# Fitting a minibinder to a YCII-related domain

The site on this target, a YCII-related domain-containing protein from Actinomycetes, poses a mixed chemical problem. Aromatic and aliphatic side chains from a helix, several strands and nearby loops lie among acidic and basic ones, so a binder must cover nonpolar surface while accommodating charge. All structures and outcomes described here were computed, and none was measured in an experiment.

Target sequence: MKYMLMIHSNKQGWDEMPTTWSDQDIKAMVQYMDDLNEELQAAGEWVEGRGLSGPDQMRTVQAKDDGEPIVTDGPFTETKEVLAGYWVLDVASEERLLEIATRISRAPGPGGKPANQPVEIHPEGEAPTV

Starting minibinder, 65 residues with three helices: SRRERRRPFLFGIAIMAIYYQNPAFAAALRGGDVAEMRRLFAELGAIVARVVDEFLDEDERRRRQ

Predicted complex (target, then binder):
């Protein structure tokens, strides 16, 4: 069954981490994520994944009944969370799904300490069977 | 390519994790200061891009052996 796993910016916990990342810290997190994605691909569980740009490049387009659409740069003032990245996975069990999500949450942060970032999980929507 | 598939993911995840844990960025986000967010992104993004590219270069060299 396919699931989307998501991490967001500005979740609680992100604000509590030390703010200074060394080159070594960045490399450790990059290595961890790359290794995880390779394991998922080897197991046939990887469908896709993307890291997204920051909210400084975010735009919102809202259509109007008449005239040009409303286009707004940056996050809305009421937005507290911005999608940072996602995985789409095809896994055989809930146990495996929660295992993978836990591993994503444990990615190393500053000083190599696990970030414990929240990971949201959504099942992929299914069309009705006729 | 292998590099083209991996780089956007690794860069995006790394930059977002680092960017949002920066106190200056958190303050800019709360204040809606898009210009300051862009300034911080340009500075931190260059560092992250270098590290990601070095990681991918090292991995590519290893696979050629």
């Amino acid at each position: 069954m396919k699931y989307m796993l998501m991490i967001h910016s500005n979740k609680q916990g992100w604000d509590e981490m030390p703010t200074t990342w060394s080159d070594q810290d960045i490399k450790a997190m990059v290595q961890y994520m790359d290794d995880l994605n390779e394991e998922l691909q080897a197991a046939g569980e990887w469908v896709e994944g993307r890291g997204l740009s920051g909210p400084d490049q975010m735009r919102t387009v809202q259509a109007k009944d008449d005239g040009e659409p409303i286009v707004t740069d940056g996050p809305f003032t009421e937005t507290k969370e911005v999608l940072a990245g996602y995985w789409v996975l095809d896994v055989a069990s809930e146990e495996r799904l929660l295992e993978i999500a836990t591993r994503i949450s444990r990615a190393p942060g500053p000083g190599g300490k696990p970030a414990n970032q929240p990971v949201e999980i959504h099942p992929e929507g299914e069309a009705p069977t006729v | 390519s292998r590099r083209e598939r991996r780089r956007p993911f690794l860069f995006g995840i790394a930059i977002m994790a680092i960017y949002y844990q920066n106190p200056a960025f958190a303050a800019a986000l709360r204040g809606g200061d898009v210009a300051e967010m862009r300034r911080l992104f340009a500075e931190l993004g260059a560092i992250v891009a270098r590290v990601v590219d070095e990681f991918l270069d090292e991995d590519e060299r290893r696979r050629r052996q």

Target residues are marked as such, and all others belong to the binder. Each step was made from, and compared with, the best design so far.

## 1. F55Y

F55Y, in helix 3, left the ranking about the same. Tyrosine kept the phenylalanine's contacts with target V30, Q31 and D34 and added hydrogen bonds to the latter two. Such bonds compete with water, which may explain why they brought no clear gain. The starting design stayed in place.

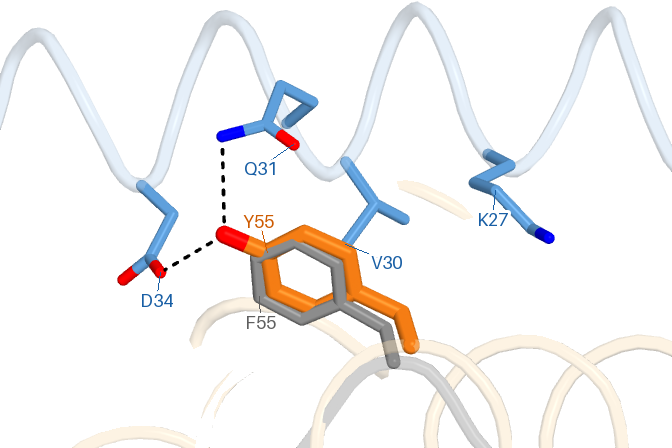
F55Y beside target K27, V30, Q31 and D34, with the old side chain in gray, the new one in orange and target residues in blue. The close-ups each come from a single predicted structure, whose polar contacts are dashed; the text follows the consensus of the predictions, so the two can differ.

## 2. V51E/F55E

V51E/F55E ranked far lower and was dropped. In helix 3, V51 had rested against target D23, I26 and K27, and F55 against target V30, Q31 and D34. The variant could not be placed reliably on the target. Glutamates probably sacrificed nonpolar contact while bringing negative charge near the target's aspartates, though neither change can be blamed alone.

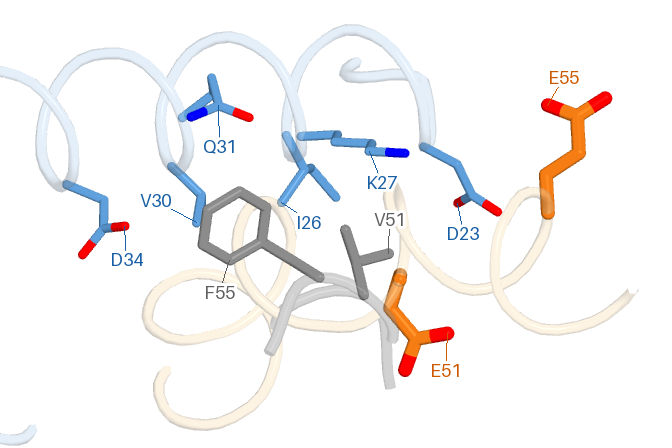
V51E/F55E laid onto the earlier design's pose, with target D23, I26, K27, V30, Q31 and D34.

## 3. I18V/F41N

With I18V/F41N the design ranked higher, and both changes were carried forward. In helix 1, the smaller V18 still met target W21 and I26. In helix 3, F41 had only grazed target G54, D56 and Q57, whereas N41 lay against target D56 and hydrogen-bonded to it.

Elsewhere, I13 reached target M29, M16 target V82 and Y19 target G54, while Y20 left target P55. A small amide plausibly suited this polar patch better than an underused ring, but the valine may have contributed too.

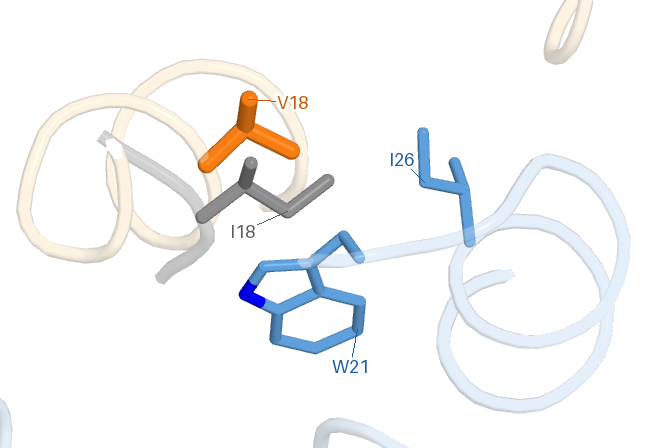
I18V with target W21 and I26.

## 4. Y19L/N41S

Y19L/N41S ranked far lower and was not kept. Y19, in helix 1, had touched target G54, and N41 had bonded to target D56. No dependable binding geometry emerged for the variant. Serine may have been too short to replace the amide, but this step could not separate that from the loss of the tyrosine.

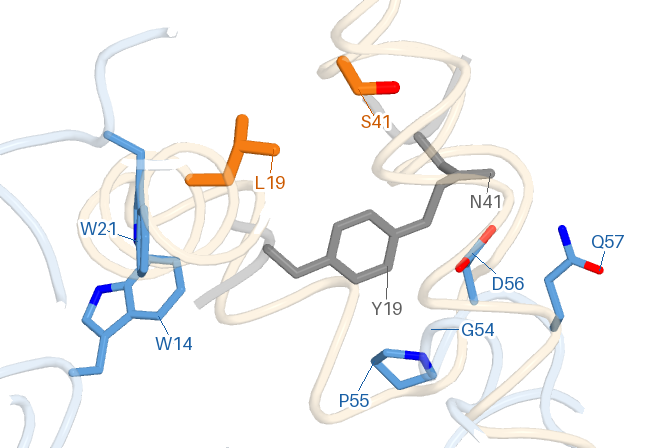
Y19L/N41S laid onto the earlier design's pose, with target W14, W21, G54, P55, D56 and Q57.

## 5. Q21I/L29F

The pair Q21I/L29F also ranked far lower and was discarded. Q21, at the end of helix 1, had sat against target M17, W21 and P110, while L29 in helix 2 had brushed target P75. The variant's placement was too uncertain to read contacts from. A branched isoleucine may have fitted poorly where flexible glutamine had been, or the new ring may have crowded helix 2.

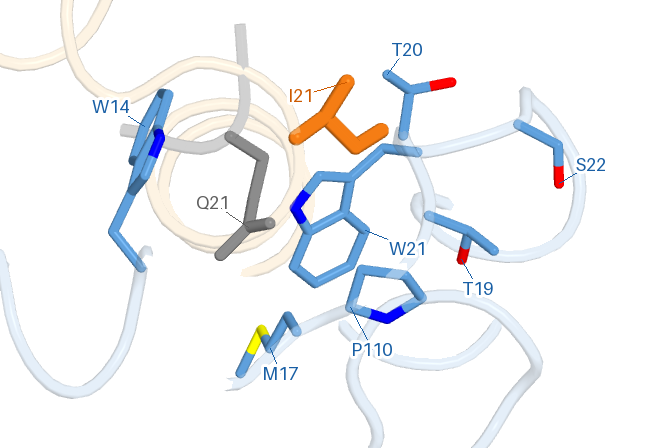
Q21I laid onto the earlier design's pose, among target residues including W14, M17, W21 and P110.

## 6. R2D/F55Y

R2D/F55Y ranked higher and became the best design so far. At the start of helix 1, R2 had formed a salt bridge with target E38, whereas D2 made no lasting contact. Y55 retained the contacts with target V30, Q31 and D34 and hydrogen-bonded to that aspartate. Y20 lost a backbone hydrogen bond to target W14, A26 left the same tryptophan, and Q21 left target P110.

These contacts did not readily explain the gain. F55Y alone had been neutral in an earlier background, which hinted at a role for R2D or for the combination.

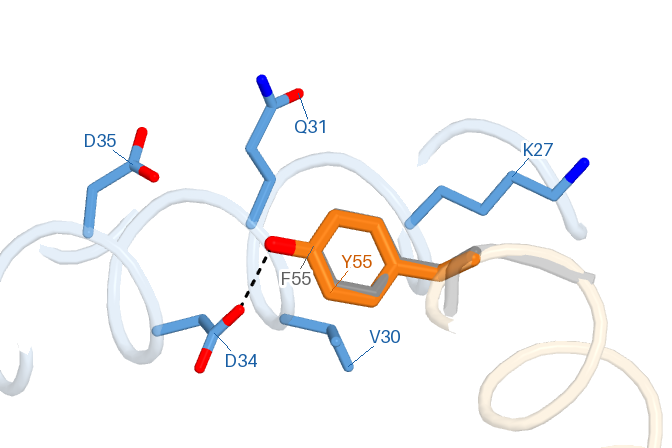
F55Y with target K27, V30, Q31, D34 and D35.

## 7. Y19L

On its own, Y19L ranked higher and was kept. Y19 by then had no stable target contact, and leucine only skimmed target G54. The benefit may have been indirect: Q21 regained target P110, P23 shifted from target T19 to P18, and V34 from target D73 to the nonpolar F76. E54 lost a salt bridge with target K27.

This made N41S the likelier cause of the fall in step 4, although the background had since changed.

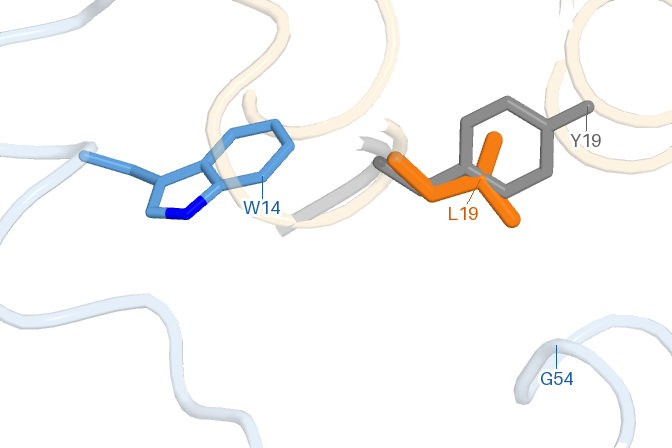
Y19L near target W14 and G54.

## 8. R5V/R63Y

R5V/R63Y made little difference to the ranking and was not adopted. In helix 1, valine gave up R5's hydrogen bond to target Q41. At the end of helix 3, tyrosine reduced R63's salt bridge with target E38 to a glancing touch. These polar contacts near the chain ends appeared dispensable.

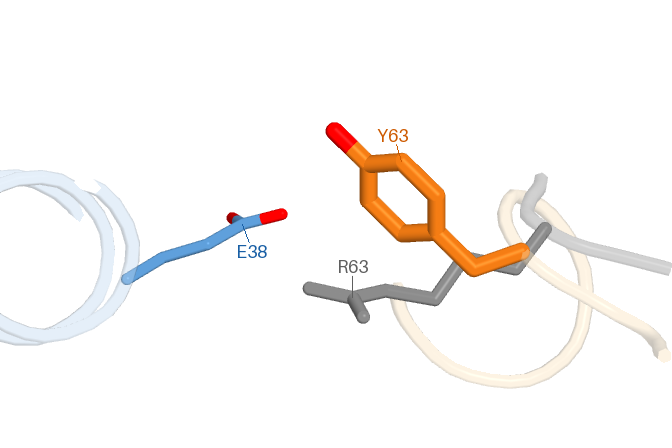
R63Y beside target E38.

## 9. Y20F

The ranking held about level with Y20F, so tyrosine stayed. Either ring at this helix 1 position met target S9, N10 and P55, and phenylalanine exchanged target W14 for V82. The hydroxyl seemed to add little against these loops.

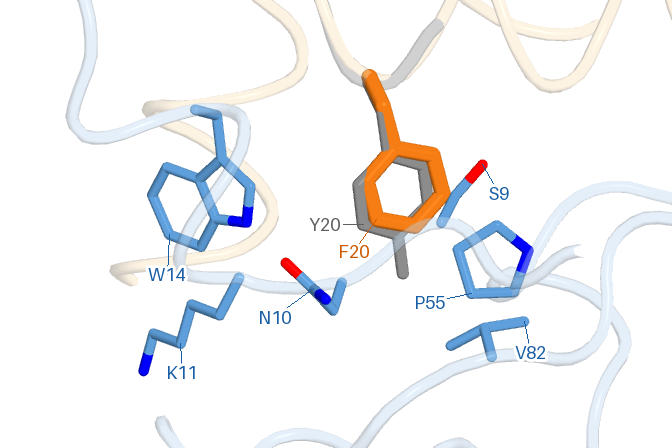
Y20F among target S9, N10, K11, W14, P55 and V82.

## 10. R6E

R6E ranked far lower and was rejected. The salt bridge from helix 1 to target D34 gave way to a close approach of negative charges, and D59 also came near target E38. R5 lost its bond to target Q41, V34 left target F76, and P23 moved back from target P18 to T19. Replacing attraction with repulsion along the acidic face of the target's helix was the likely cause.

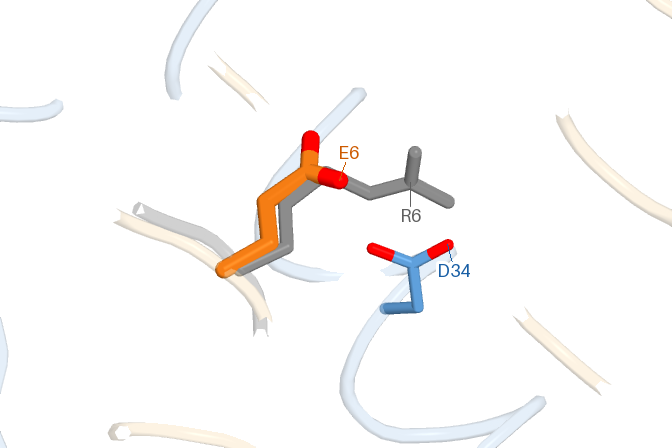
R6E beside target D34.

## 11. L10F/R38Y

L10F/R38Y ranked about the same and was set aside. F10, in helix 1, covered target V30, M33 and D34 as leucine had. In helix 3, R38 had formed a hydrogen bond to the backbone of target D56 and a salt bridge with target D73, while Y38 simply leaned on target D56 and F76.

Smaller shifts ran both ways: F25 gained target F76, for example, while F9 lost target W46 and I13 lost target M33. Gains and losses may have cancelled.

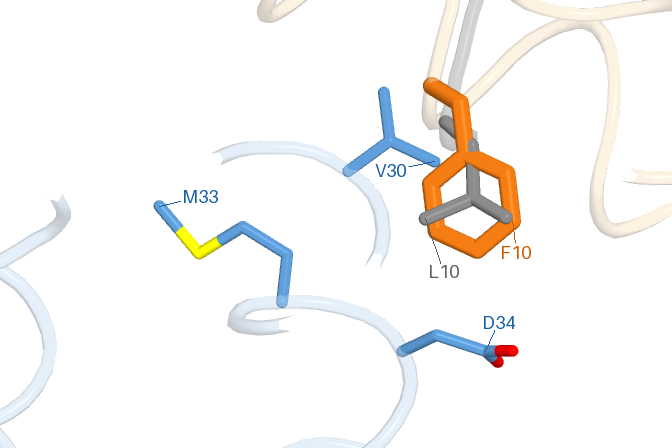
L10F with target V30, M33 and D34.

## 12. F25I

The design ranked lower with F25I, so phenylalanine remained. Its ring had reached from helix 2 to target P55, while isoleucine found no regular partner. R5's bond to target Q41 also disappeared. Aromatic rings pair well with proline, and a shorter side chain branched near the backbone may have both lacked that reach and fitted the helix less well.

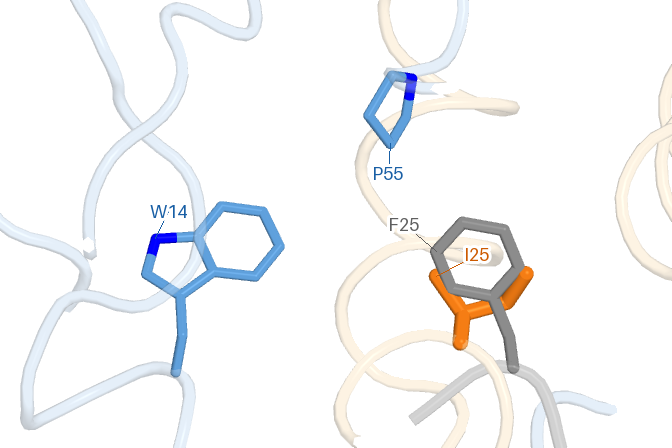
F25I near target W14 and P55.

## 13. R5N/V34I

R5N/V34I brought no clear change in rank and was not retained. N5 lost the hydrogen bond to target Q41, which again seemed dispensable. In helix 3, V34 had contacted target F76, whereas I34 only grazed target D73, suggesting that this position also had some latitude.

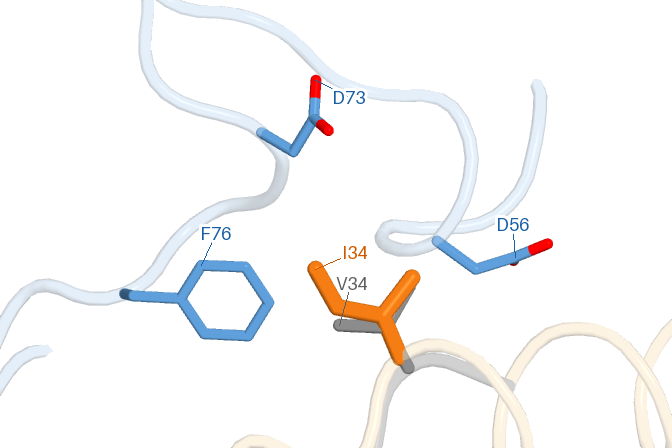
V34I with target D56, D73 and F76.

## 14. F25M/E58Y

F25M/E58Y ranked about level with the best design so far, which stayed in place. M25 lost the contact with target P55, and Y58 in helix 3 lost the salt bridge with target K27. M16 also left target P55, and R38 and N41 lost their hydrogen bonds to target D56.

The contacts did not explain this tolerance. Unless Y58 compensated, isoleucine's shape probably mattered more in step 12 than the lost proline contact. N41's hydrogen bond did not appear essential either.

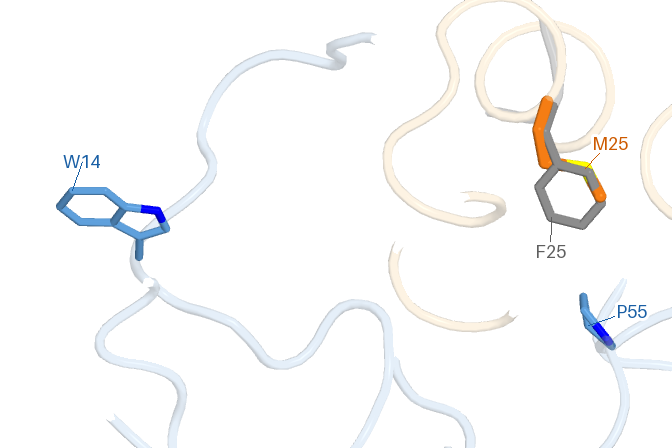
F25M near target W14 and P55.

## 15. L10I/L19H

L10I/L19H ranked lower and was dropped. I10 kept target V30 and D34 but lost target M33, which both leucine and phenylalanine had reached. H19 made only slight contact with target G54 and D56. Elsewhere, V34 traded target F76 for D73, L29 met target P55, and E54 paired with target K27. Poorer coverage of the methionine or greater polarity at position 19 could each have contributed.

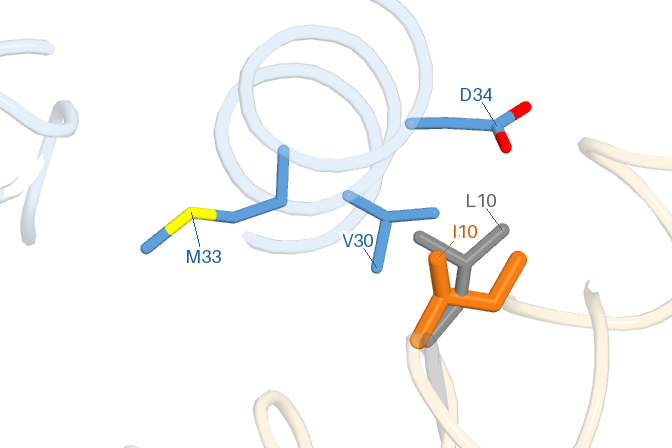
L10I with target V30, M33 and D34.

## 16. R6K

R6K left the ranking essentially unchanged, and arginine was retained. Lysine preserved the salt bridge with target D34 and added another with target E38, although D59 approached that glutamate and F9 lost target W46. Together with R6E, this suggested that positive charge mattered more here than the group carrying it.

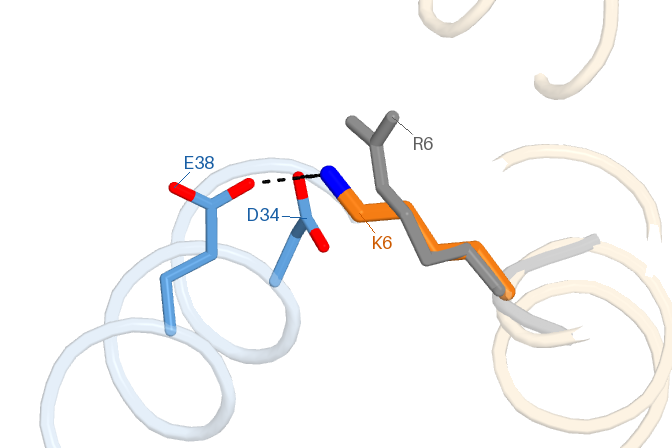
R6K beside target D34 and E38.

## 17. I15H

I15H ranked higher and was kept. In helix 1, I15 had only brushed target L52, and histidine made no persistent target contact. L29 gained target T77, while R38 lost its bond to the backbone of target D56. The contacts offered no clear explanation, though a polar residue may have better suited a position so little engaged with the target.

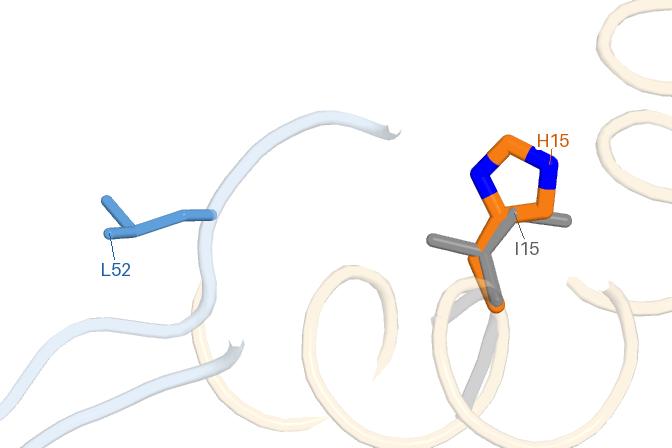
I15H near target L52.

## The final design and what the target wants

The best design overall came from step 17 and carried R2D/I15H/I18V/Y19L/F41N/F55Y. It ranked far higher than the start, and its interface was predicted with confidence.

Final sequence: SDRERRRPFLFGIAHMAVLYQNPAFAAALRGGDVAEMRRLNAELGAIVARVVDEYLDEDERRRRQ

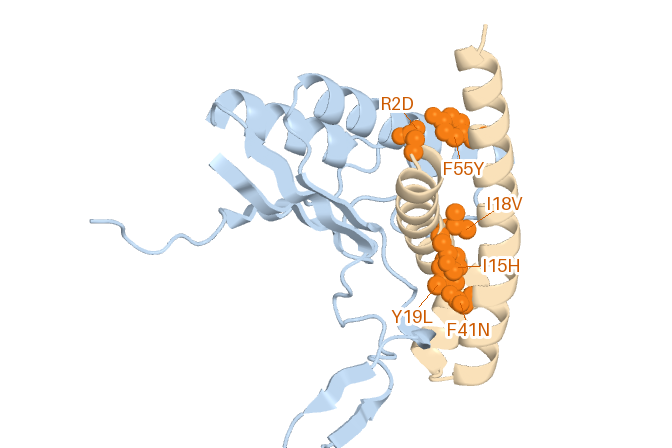
The whole final complex, with the target in pale blue, the binder in pale orange and side chains that differ from the start as orange spheres.

The predictions favor a nonpolar face on helix 1. F9 lay against target W46 and W87, L10 against target V30 and M33, I13 against target I7, M29 and M33, M16 against target P55 and A84, and A17 and V18 against target W21. Positions 9, 13, 16 and 17 were never varied, so their importance is inferred from contacts alone. Leucine or phenylalanine suited position 10, leucine position 19, and tyrosine or phenylalanine position 20.

Around that face, the predictions favor arginine or lysine at position 6, opposite target D34, and a nonpolar residue at 51 with an aromatic one at 55 along the target's helix. They support keeping phenylalanine at 25 and, on the weaker evidence of paired changes, glutamine at 21 and asparagine at 41. Polar contacts from positions 2, 5, 38, 58 and 63 appeared replaceable.

The clearest things to avoid are negative charge at position 6, glutamates at 51 and 55 together, and isoleucine at 25. Isoleucine at 10 or 21, histidine at 19, phenylalanine at 29 and serine at 41 also warrant caution, although each was tried only alongside another change.